# A minibinder against a Uma2 family endonuclease

The surface this binder covers is an arginine-rich helical stretch beside a loop and short strands that offer nonpolar side chains and exposed backbone. It belongs to a Uma2 family endonuclease from a Gammaproteobacteria bacterium.

Target sequence: MEERARYQLDRKITVDEFQRLGREGFFPEDARLELVDGEVREMTPVGPVHAGIVDRITEALMRRLIDTHRIRVQNPIDLDARNEPQPDIVVAKRLPELDHRHPNPPDVLLAIEVSDSTLRQDRRQKIPRYARAGIPESWIIDVGRRRIHIFTDPAGITYQSETAHALGDTIESPTIRALRVPASEILPRD

Starting binder, 92 residues: MEEIIEILEKLMDNGSLEFGKKVLEEVLEKVQKSNLSEEEKEEILKIAVQAFVLATDEDDEEKLKKVIKEVFGNTKFPSMVDLAEEVLKKRR

Computed backbone of the complex, before any changes:
């Protein structure tokens, strides 16, 4: 049996069950896990380029939003009873309740995924679930192509608007008025 | 609208090109039988094409376009073929 089989279950589970299993020590301490459609999935290990871009985004967001919003970095959100993904960055409303629970969809303004080797999975699996949950804006940072894709206007499992931005562009969030960031702050030139 | 959204959600369960085609055909059939205005029908079909392109586990843009052309090309909604080009262009 492979290591993944140790916590792969015979049935789909809820977020409550997932959290309980984690508290009871069922999962390895160093495992980066998320719950997607009731299935436990192990996240890809974070490499240095991915981490560096997360650092850059975190700095850019904090400089602009620290007084007005809550920023979560590589922490879970609770989309519904069977979905607790772990976006690379979340911008949420500044709510006291978030000291005691993970953000849920009405709390979230922006979800960001940094895609180094995971672009296909992020586009196919994460973006549709964020749209279905009604998250108003999602970003994919395409590391390989050095592009930032901004998705807005959720409808069902899709966003009706997608725009792509390159290093020379300034990113303007349609949802968060204060968030205007040169793409060069997020994407290193070389 | 809720009914169509539920149909489109099936795309998250099965990313195969053939399944995506069947989902688009089901949405088209429901839209064609509806009392919606032509504008509303086009708006729903745009969402369906966007969802298909987003959720289908296929990297080959020509295969995606071929399916969309097969579903919409000989219908009252050939504009969905042009939309597919626009959607795929934004993915690049």
């Amino acid at each position: 049996m492979e290591e993944r089989a140790r916590y792969q279950l015979d049935r789909k589970i809820t977020v409550d069950e997932f959290q309980r299993l984690g508290r009871e020590g069922f999962f390895p301490e160093d495992a980066r896990l998320e719950l997607v459609d009731g299935e436990v999935r192990e996240m890809t290990p974070v490499g240095p380029v991915h981490a560096g871009i997360v650092d850059r985004i975190t700095e850019a967001l904090m400089r602009r939003l620290i007084d007005t919003h809550r920023i979560r970095v590589q922490n879970p959100i609770d989309l519904d009873a069977r979905n607790e993904p772990q976006p690379d960055i979340v911008v949420a409303k500044r709510l006291p309740e978030l000291d005691h629970r993970h953000p849920n969809p009405p709390d979230v303004l922006l979800a960001i995924e940094v895609s180094d080797s995971t672009l296909r999975q992020d586009r196919r699996q994460k973006i549709p679930r964020y749209a279905r949950a009604g998250i108003p804006e999602s970003w994919i940072i395409d590391v390989g192509r050095r592009r930032i894709h901004i998705f807005t206007d959720p409808a069902g499992i899709t966003y009706q608007s997608e725009t792509a931005h390159a290093l020379g562009d300034t990113i303007e969030s349609p949802t968060i008025r204060a968030l205007r960031v040169p793409a060069s702050e997020i994407l290193p030139r070389d | 609208m809720e009914e169509i959204i539920e149909i489109l959600e099936k795309l998250m369960d099965n990313g195969s090109l053939e399944f995506g085609k069947k989902v688009l055909e089901e949405v088209l059939e429901k839209v064609q039988k509806s009392n919606l205005s032509e504008e509303e029908k086009e708006e729903i079909l745009k969402i369906a094409v966007q969802a298909f392109v987003l959720a289908t586990d296929e990297d080959d843009e020509e295969k995606l376009k071929k399916v969309i052309k097969e579903v919409f090309g000989n219908t009252k909604f050939p504009s969905m073929v042009d939309l597919a080009e626009e959607v795929l262009k934004k993915r690049r």

All structures and binding outcomes here are computational estimates, and none has been measured. Each variant is built on the incumbent, the best design so far, and compared with it.

## Helices 3 and 5

Q: The binder's A51, in helix 3, rests on target I157 and T158, while K90, in helix 5, lies against target E162. What happens with A51S and K90R together?

A: Predicted binding is stronger, and this variant becomes the incumbent. S51 keeps the I157 contact, R90 still lies against E162, and binder E9 gains a salt bridge to target R132. Arginine may suit its acidic neighbor, but neither mutation can be credited separately.

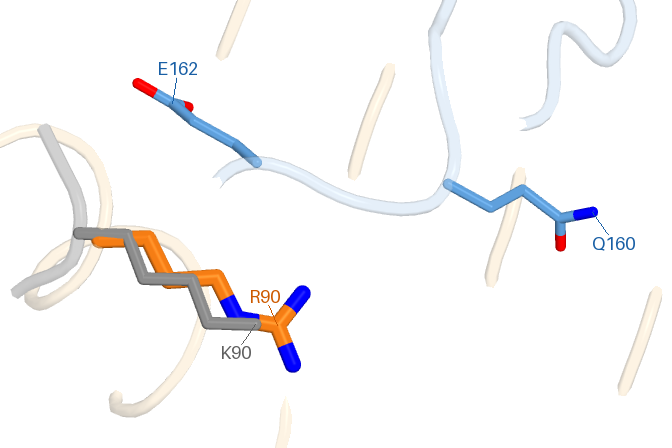
K90R near target Q160 and E162, with the old side chain in gray, the new one in orange and target residues in blue. Throughout, dashed lines are the polar contacts of just the one model drawn; the text follows the consensus of the predictions, so the two can differ.

## Helix 1 and the loop after helix 3

Q: I5, in the binder's first helix, touches target R132 and G156. How does I5Y fare?

A: It ranks higher and is carried forward with S51 and R90. Y5 touches the same residues, while binder L8 now reaches target I157 and binder L54 reaches F151. The broad ring may lie well against the arginine and help seat the helices.

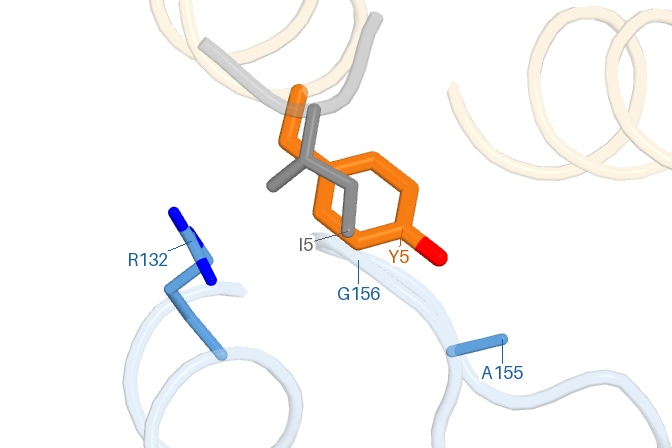
I5Y with target R132, A155 and G156.

Q: Binder D57, in the loop after helix 3, leans on target R120 and forms a salt bridge with R124. What does D57N do?

A: Predicted affinity is lower. N57 hydrogen-bonds to R120 and touches R124, but the salt bridge is gone. A neutral amide is probably a poorer partner for two arginines than a similarly sized acid.

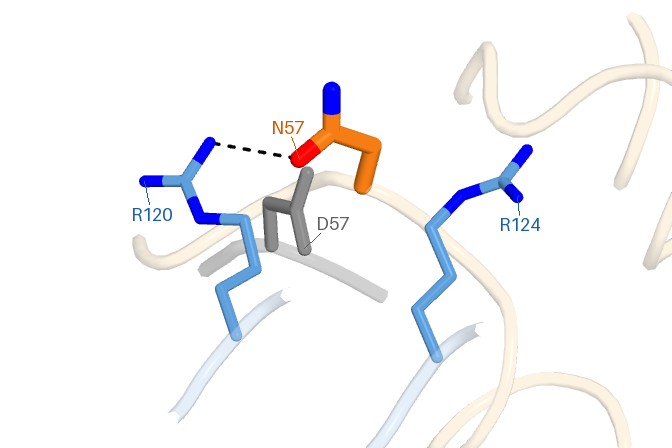
D57N with target R120 and R124.

Q: D13, in binder helix 1, sits near the like charge of target D37. What follows from D13K?

A: The ranking is about the same, so aspartate stays. K13 only grazes target R124. Any relief from repulsion may be offset by bringing a positive charge toward an arginine, or this position may simply matter little.

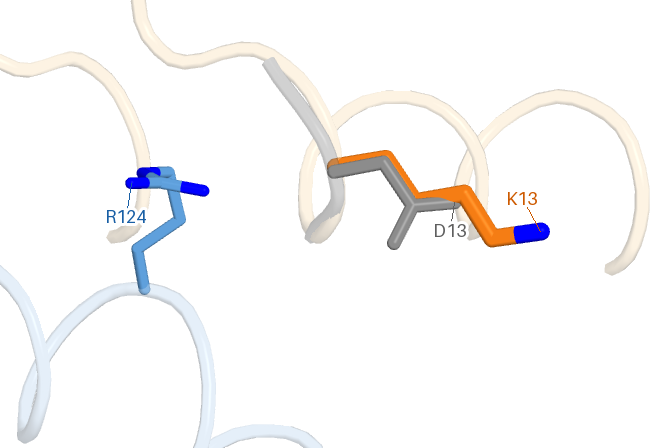
D13K with target R124.

## The middle of the interface

Q: L54, in binder helix 3, nestles among target R123, I127, P128, F151 and T158. What is the effect of L54Q?

A: The calculation disfavors it. Q54 hydrogen-bonds to T158 and the backbone of I157, but leucine's packing is lost. Polar bonds apparently do not make up for the nonpolar fit in this pocket.

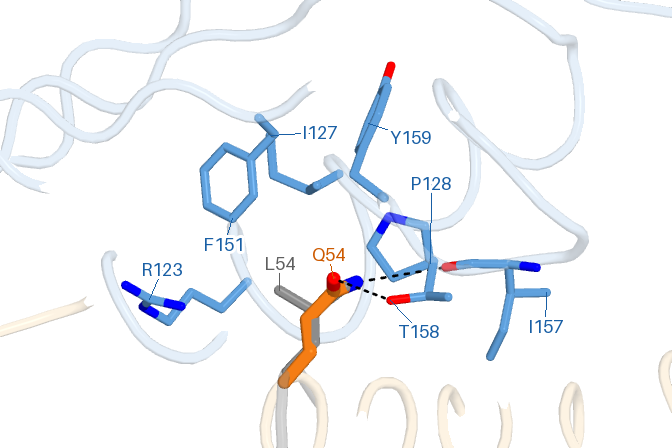
L54Q among target R123, I127, P128, F151, I157, T158 and Y159.

Q: Next door, binder A55 rests against target R124. How does A55T compare?

A: Predicted binding is essentially unchanged, and alanine is kept. T55 also rests on R124, while the backbones of binder L54 and D57 gain hydrogen bonds to R123 and R120. There seems to be room for a slightly larger residue, with no clear benefit.

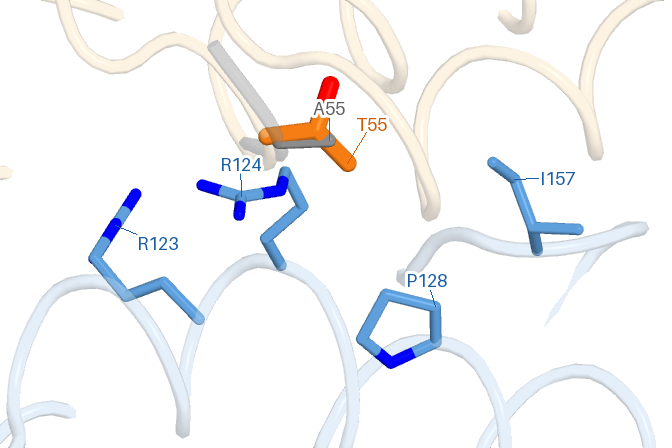
A55T with target R123, R124, P128 and I157.

Q: What about L54V, which puts a smaller nonpolar residue in the pocket lined by target R123, I127, P128, F151 and T158?

A: Predicted binding is far weaker. V54 merely brushes R123, R124, P128 and T158, and binder Q50 loses its hydrogen bond to the Q160 backbone. Valine is one carbon shorter and branches nearer the backbone, so it likely cannot reach in as leucine does.

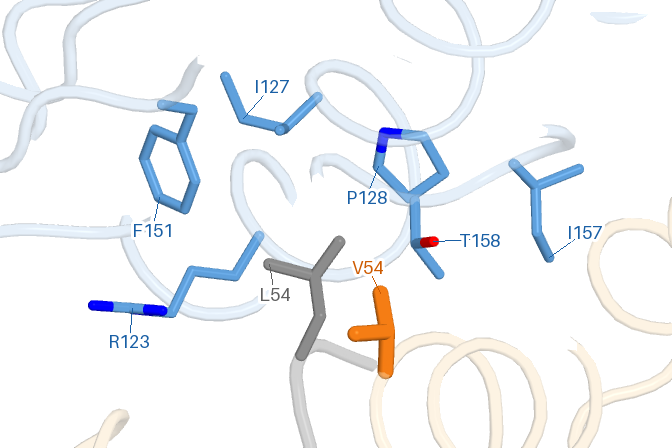
L54V among target R123, I127, P128, F151, I157 and T158.

## Along the arginines

Q: Binder E9, in helix 1, forms a salt bridge with target R132 and lies against I157. Where does E9A rank?

A: It ranks lower. A9 scarcely touches I157, and binder E2 and Y5 also lose their contacts with R132. Glutamate plausibly supplies both the charge and the reach that hold this helix to the target.

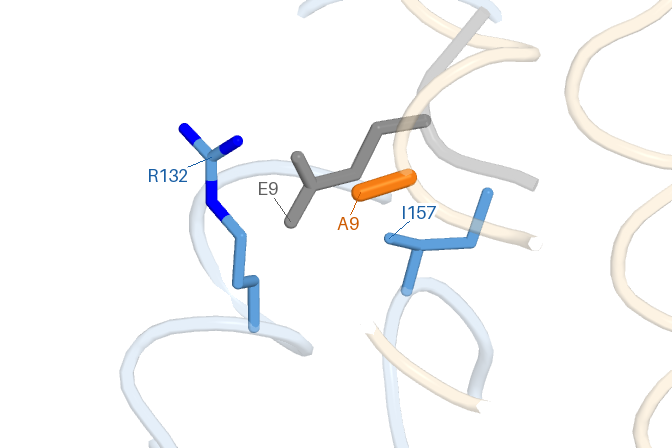
E9A with target R132 and I157.

Q: Binder Y5 lies against target R132 and G156. What happens with Y5E?

A: The two designs rank about level, and tyrosine stays. E5 has no stable contact with the target, though binder D59 gains a salt bridge to R145. Extra negative charge near a positive surface might compensate for the missing ring, but the contacts do not settle this.

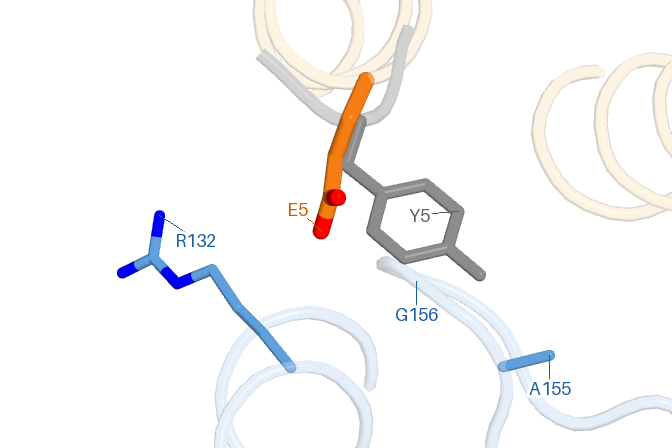
Y5E with target R132, A155 and G156.

Q: How does E9S fare, with a small polar residue replacing the binder glutamate that meets target R132 and I157?

A: It is inferior by the score. S9 makes only glancing contact with either residue. As with alanine, the salt bridge disappears, suggesting that a short neutral side chain falls short here whether or not it is polar.

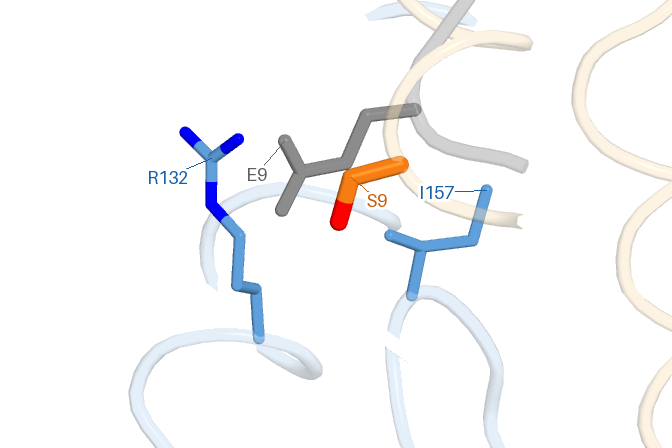
E9S with target R132 and I157.

Q: Binder D57 touches target R120 and pairs with R124. What does the longer acid of D57E do?

A: Predicted affinity drops. E57 lies against R124 without a salt bridge and no longer touches R120. Taken with D57N, this suggests that the position needs both negative charge and aspartate's short reach.

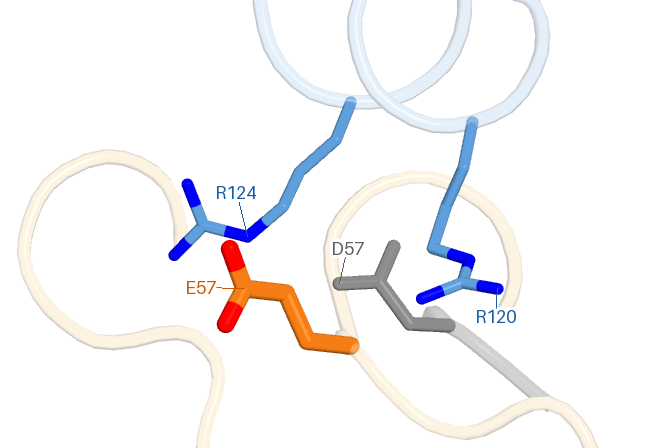
D57E with target R120 and R124.

## The flanking helices

Q: L11, in binder helix 1, touches target I157, and the backbone of R90, in helix 5, hydrogen-bonds to that of target A164. What comes of L11A with R90S?

A: The pair is strongly disfavored by the calculation. A11 leaves I157 and only skims R124. S90 keeps the A164 bond and adds one to the E162 backbone. Lost nonpolar packing at position 11 is a plausible cause, but the two mutations are not tested apart.

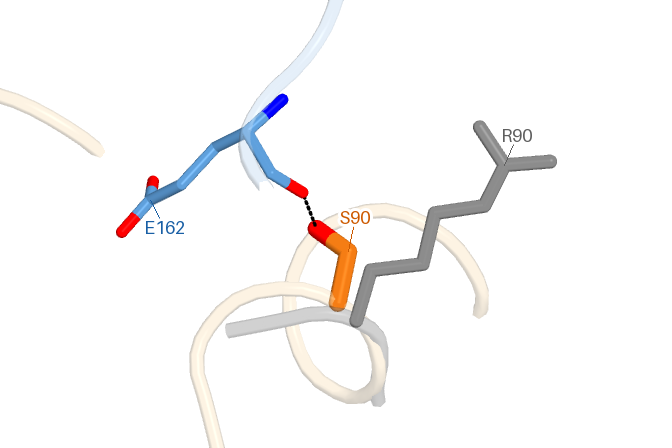
R90S with target E162.

Q: E2, near the start of binder helix 1, forms a salt bridge with target R132. What is the result of E2A?

A: Predicted binding weakens. A2 has no lasting target contact, and binder Y5 and L8 slip off R132 and I157. Losing an acid beside R132 probably contributes, although this bridge also vanishes in D13K and Y5E with little effect on rank.

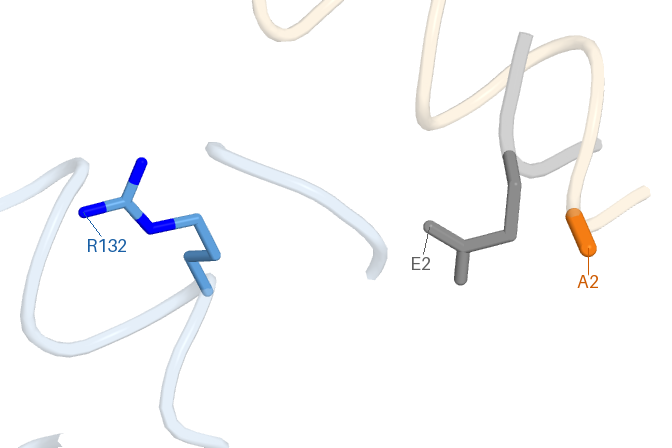
E2A with target R132.

Q: Binder G15, in the loop after helix 1, grazes target R124. R91, in helix 5, touches target E162 but sits near the like charge of R123. How do G15S and R91S fare together?

A: This variant ranks lower. S15 makes no consistent contact, and S91 only brushes R123, H149 and E162. The like-charge pairing is gone, but so is the packing on E162. That loss, or the loss of glycine's flexibility in the loop, could be responsible.

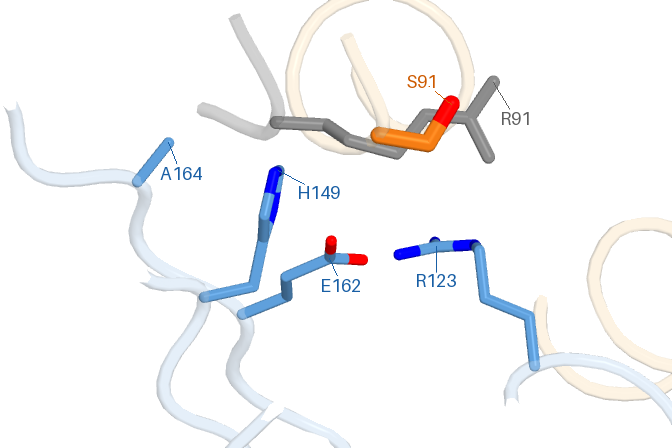
R91S with target R123, H149, E162 and A164.

## Nonpolar contacts of helices 3 and 1

Q: Binder L54 fills the space between target R123, I127, P128, F151 and T158. What happens with the aromatic ring of L54Y?

A: Predicted affinity is much lower. Y54 touches R123, F151 and E162 and hydrogen-bonds to E162, but gives up I127, P128 and T158. The ring seems to point away from part of the pocket. With the glutamine and valine results, this suggests that leucine's shape matters as well as its nonpolar character.

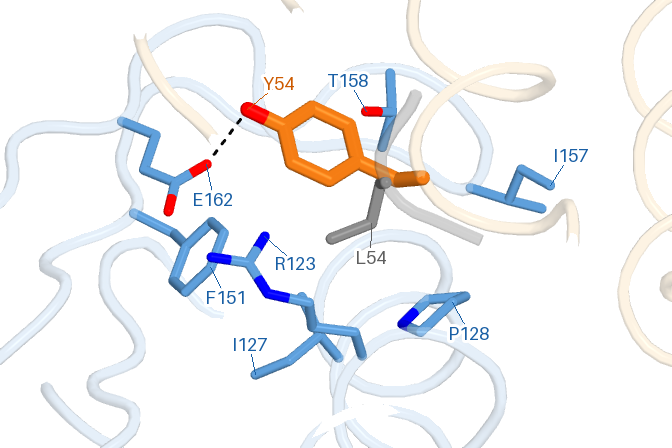
L54Y among target R123, I127, P128, F151, I157, T158 and E162.

Q: What does Y5L do, where the binder's tyrosine meets target R132 and G156?

A: It is inferior by the score, so the incumbent stands. L5 holds no steady contact, and binder E2 and L8 lose theirs with R132 and I157. Both leucine and isoleucine trail tyrosine while glutamate roughly matches it, so this site may prefer an aromatic or acidic partner for arginine over a plain aliphatic one.

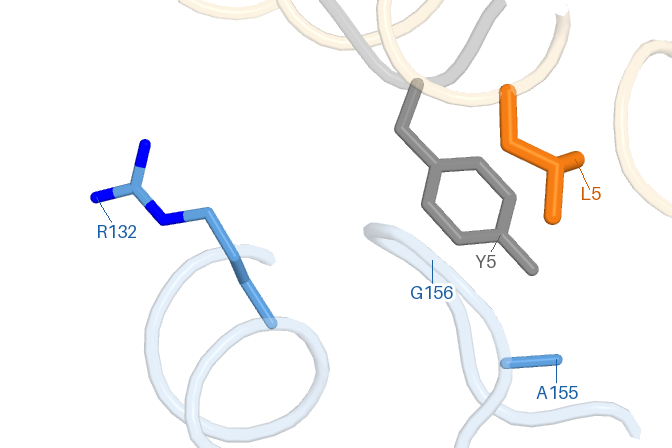
Y5L with target R132, A155 and G156.

## What this target wants from a binder

The best design carries I5Y, A51S and K90R. It ranks far higher than the starting binder, and its interface is predicted with confidence.

Final sequence: MEEIYEILEKLMDNGSLEFGKKVLEEVLEKVQKSNLSEEEKEEILKIAVQSFVLATDEDDEEKLKKVIKEVFGNTKFPSMVDLAEEVLKRRR

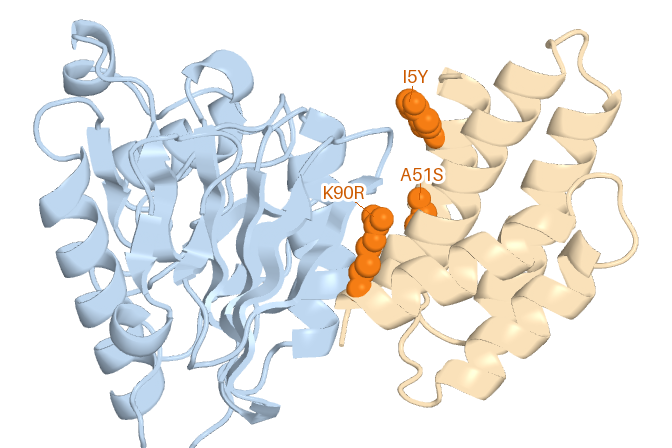
The final complex, with the target in pale blue, the binder in pale orange and side chains that differ from the start as orange spheres.

The predictions favor a closely fitted nonpolar center. Binder position 54 does best as leucine, reaching target I127, P128 and F151. Binder L8, L11 and S51 gather around target I157, M12 covers P128 and R129, and Q50 hydrogen-bonds to the Q160 backbone, though none of these is tested alone.

Around that center, the calculation favors well-placed acids: glutamates at binder positions 2 and 9 for target R132, and aspartate at 57 for R124, with D59 pairing with R120 in the model. Tyrosine suits position 5, where glutamate does about as well. Arginines at 90 and 91 are the safer choice near target E162 and A164, on evidence from paired mutations only. Position 13 tolerates lysine, and 55 tolerates threonine.

The changes to avoid, by these predictions, are a smaller, polar or aromatic replacement for L54, removal of the acids at 2, 9 or 57, a longer acid at 57, an aliphatic residue at 5, and trimming L11 and R90 together. A new hydrogen bond is no reason to accept the loss of snug packing or a well-placed salt bridge.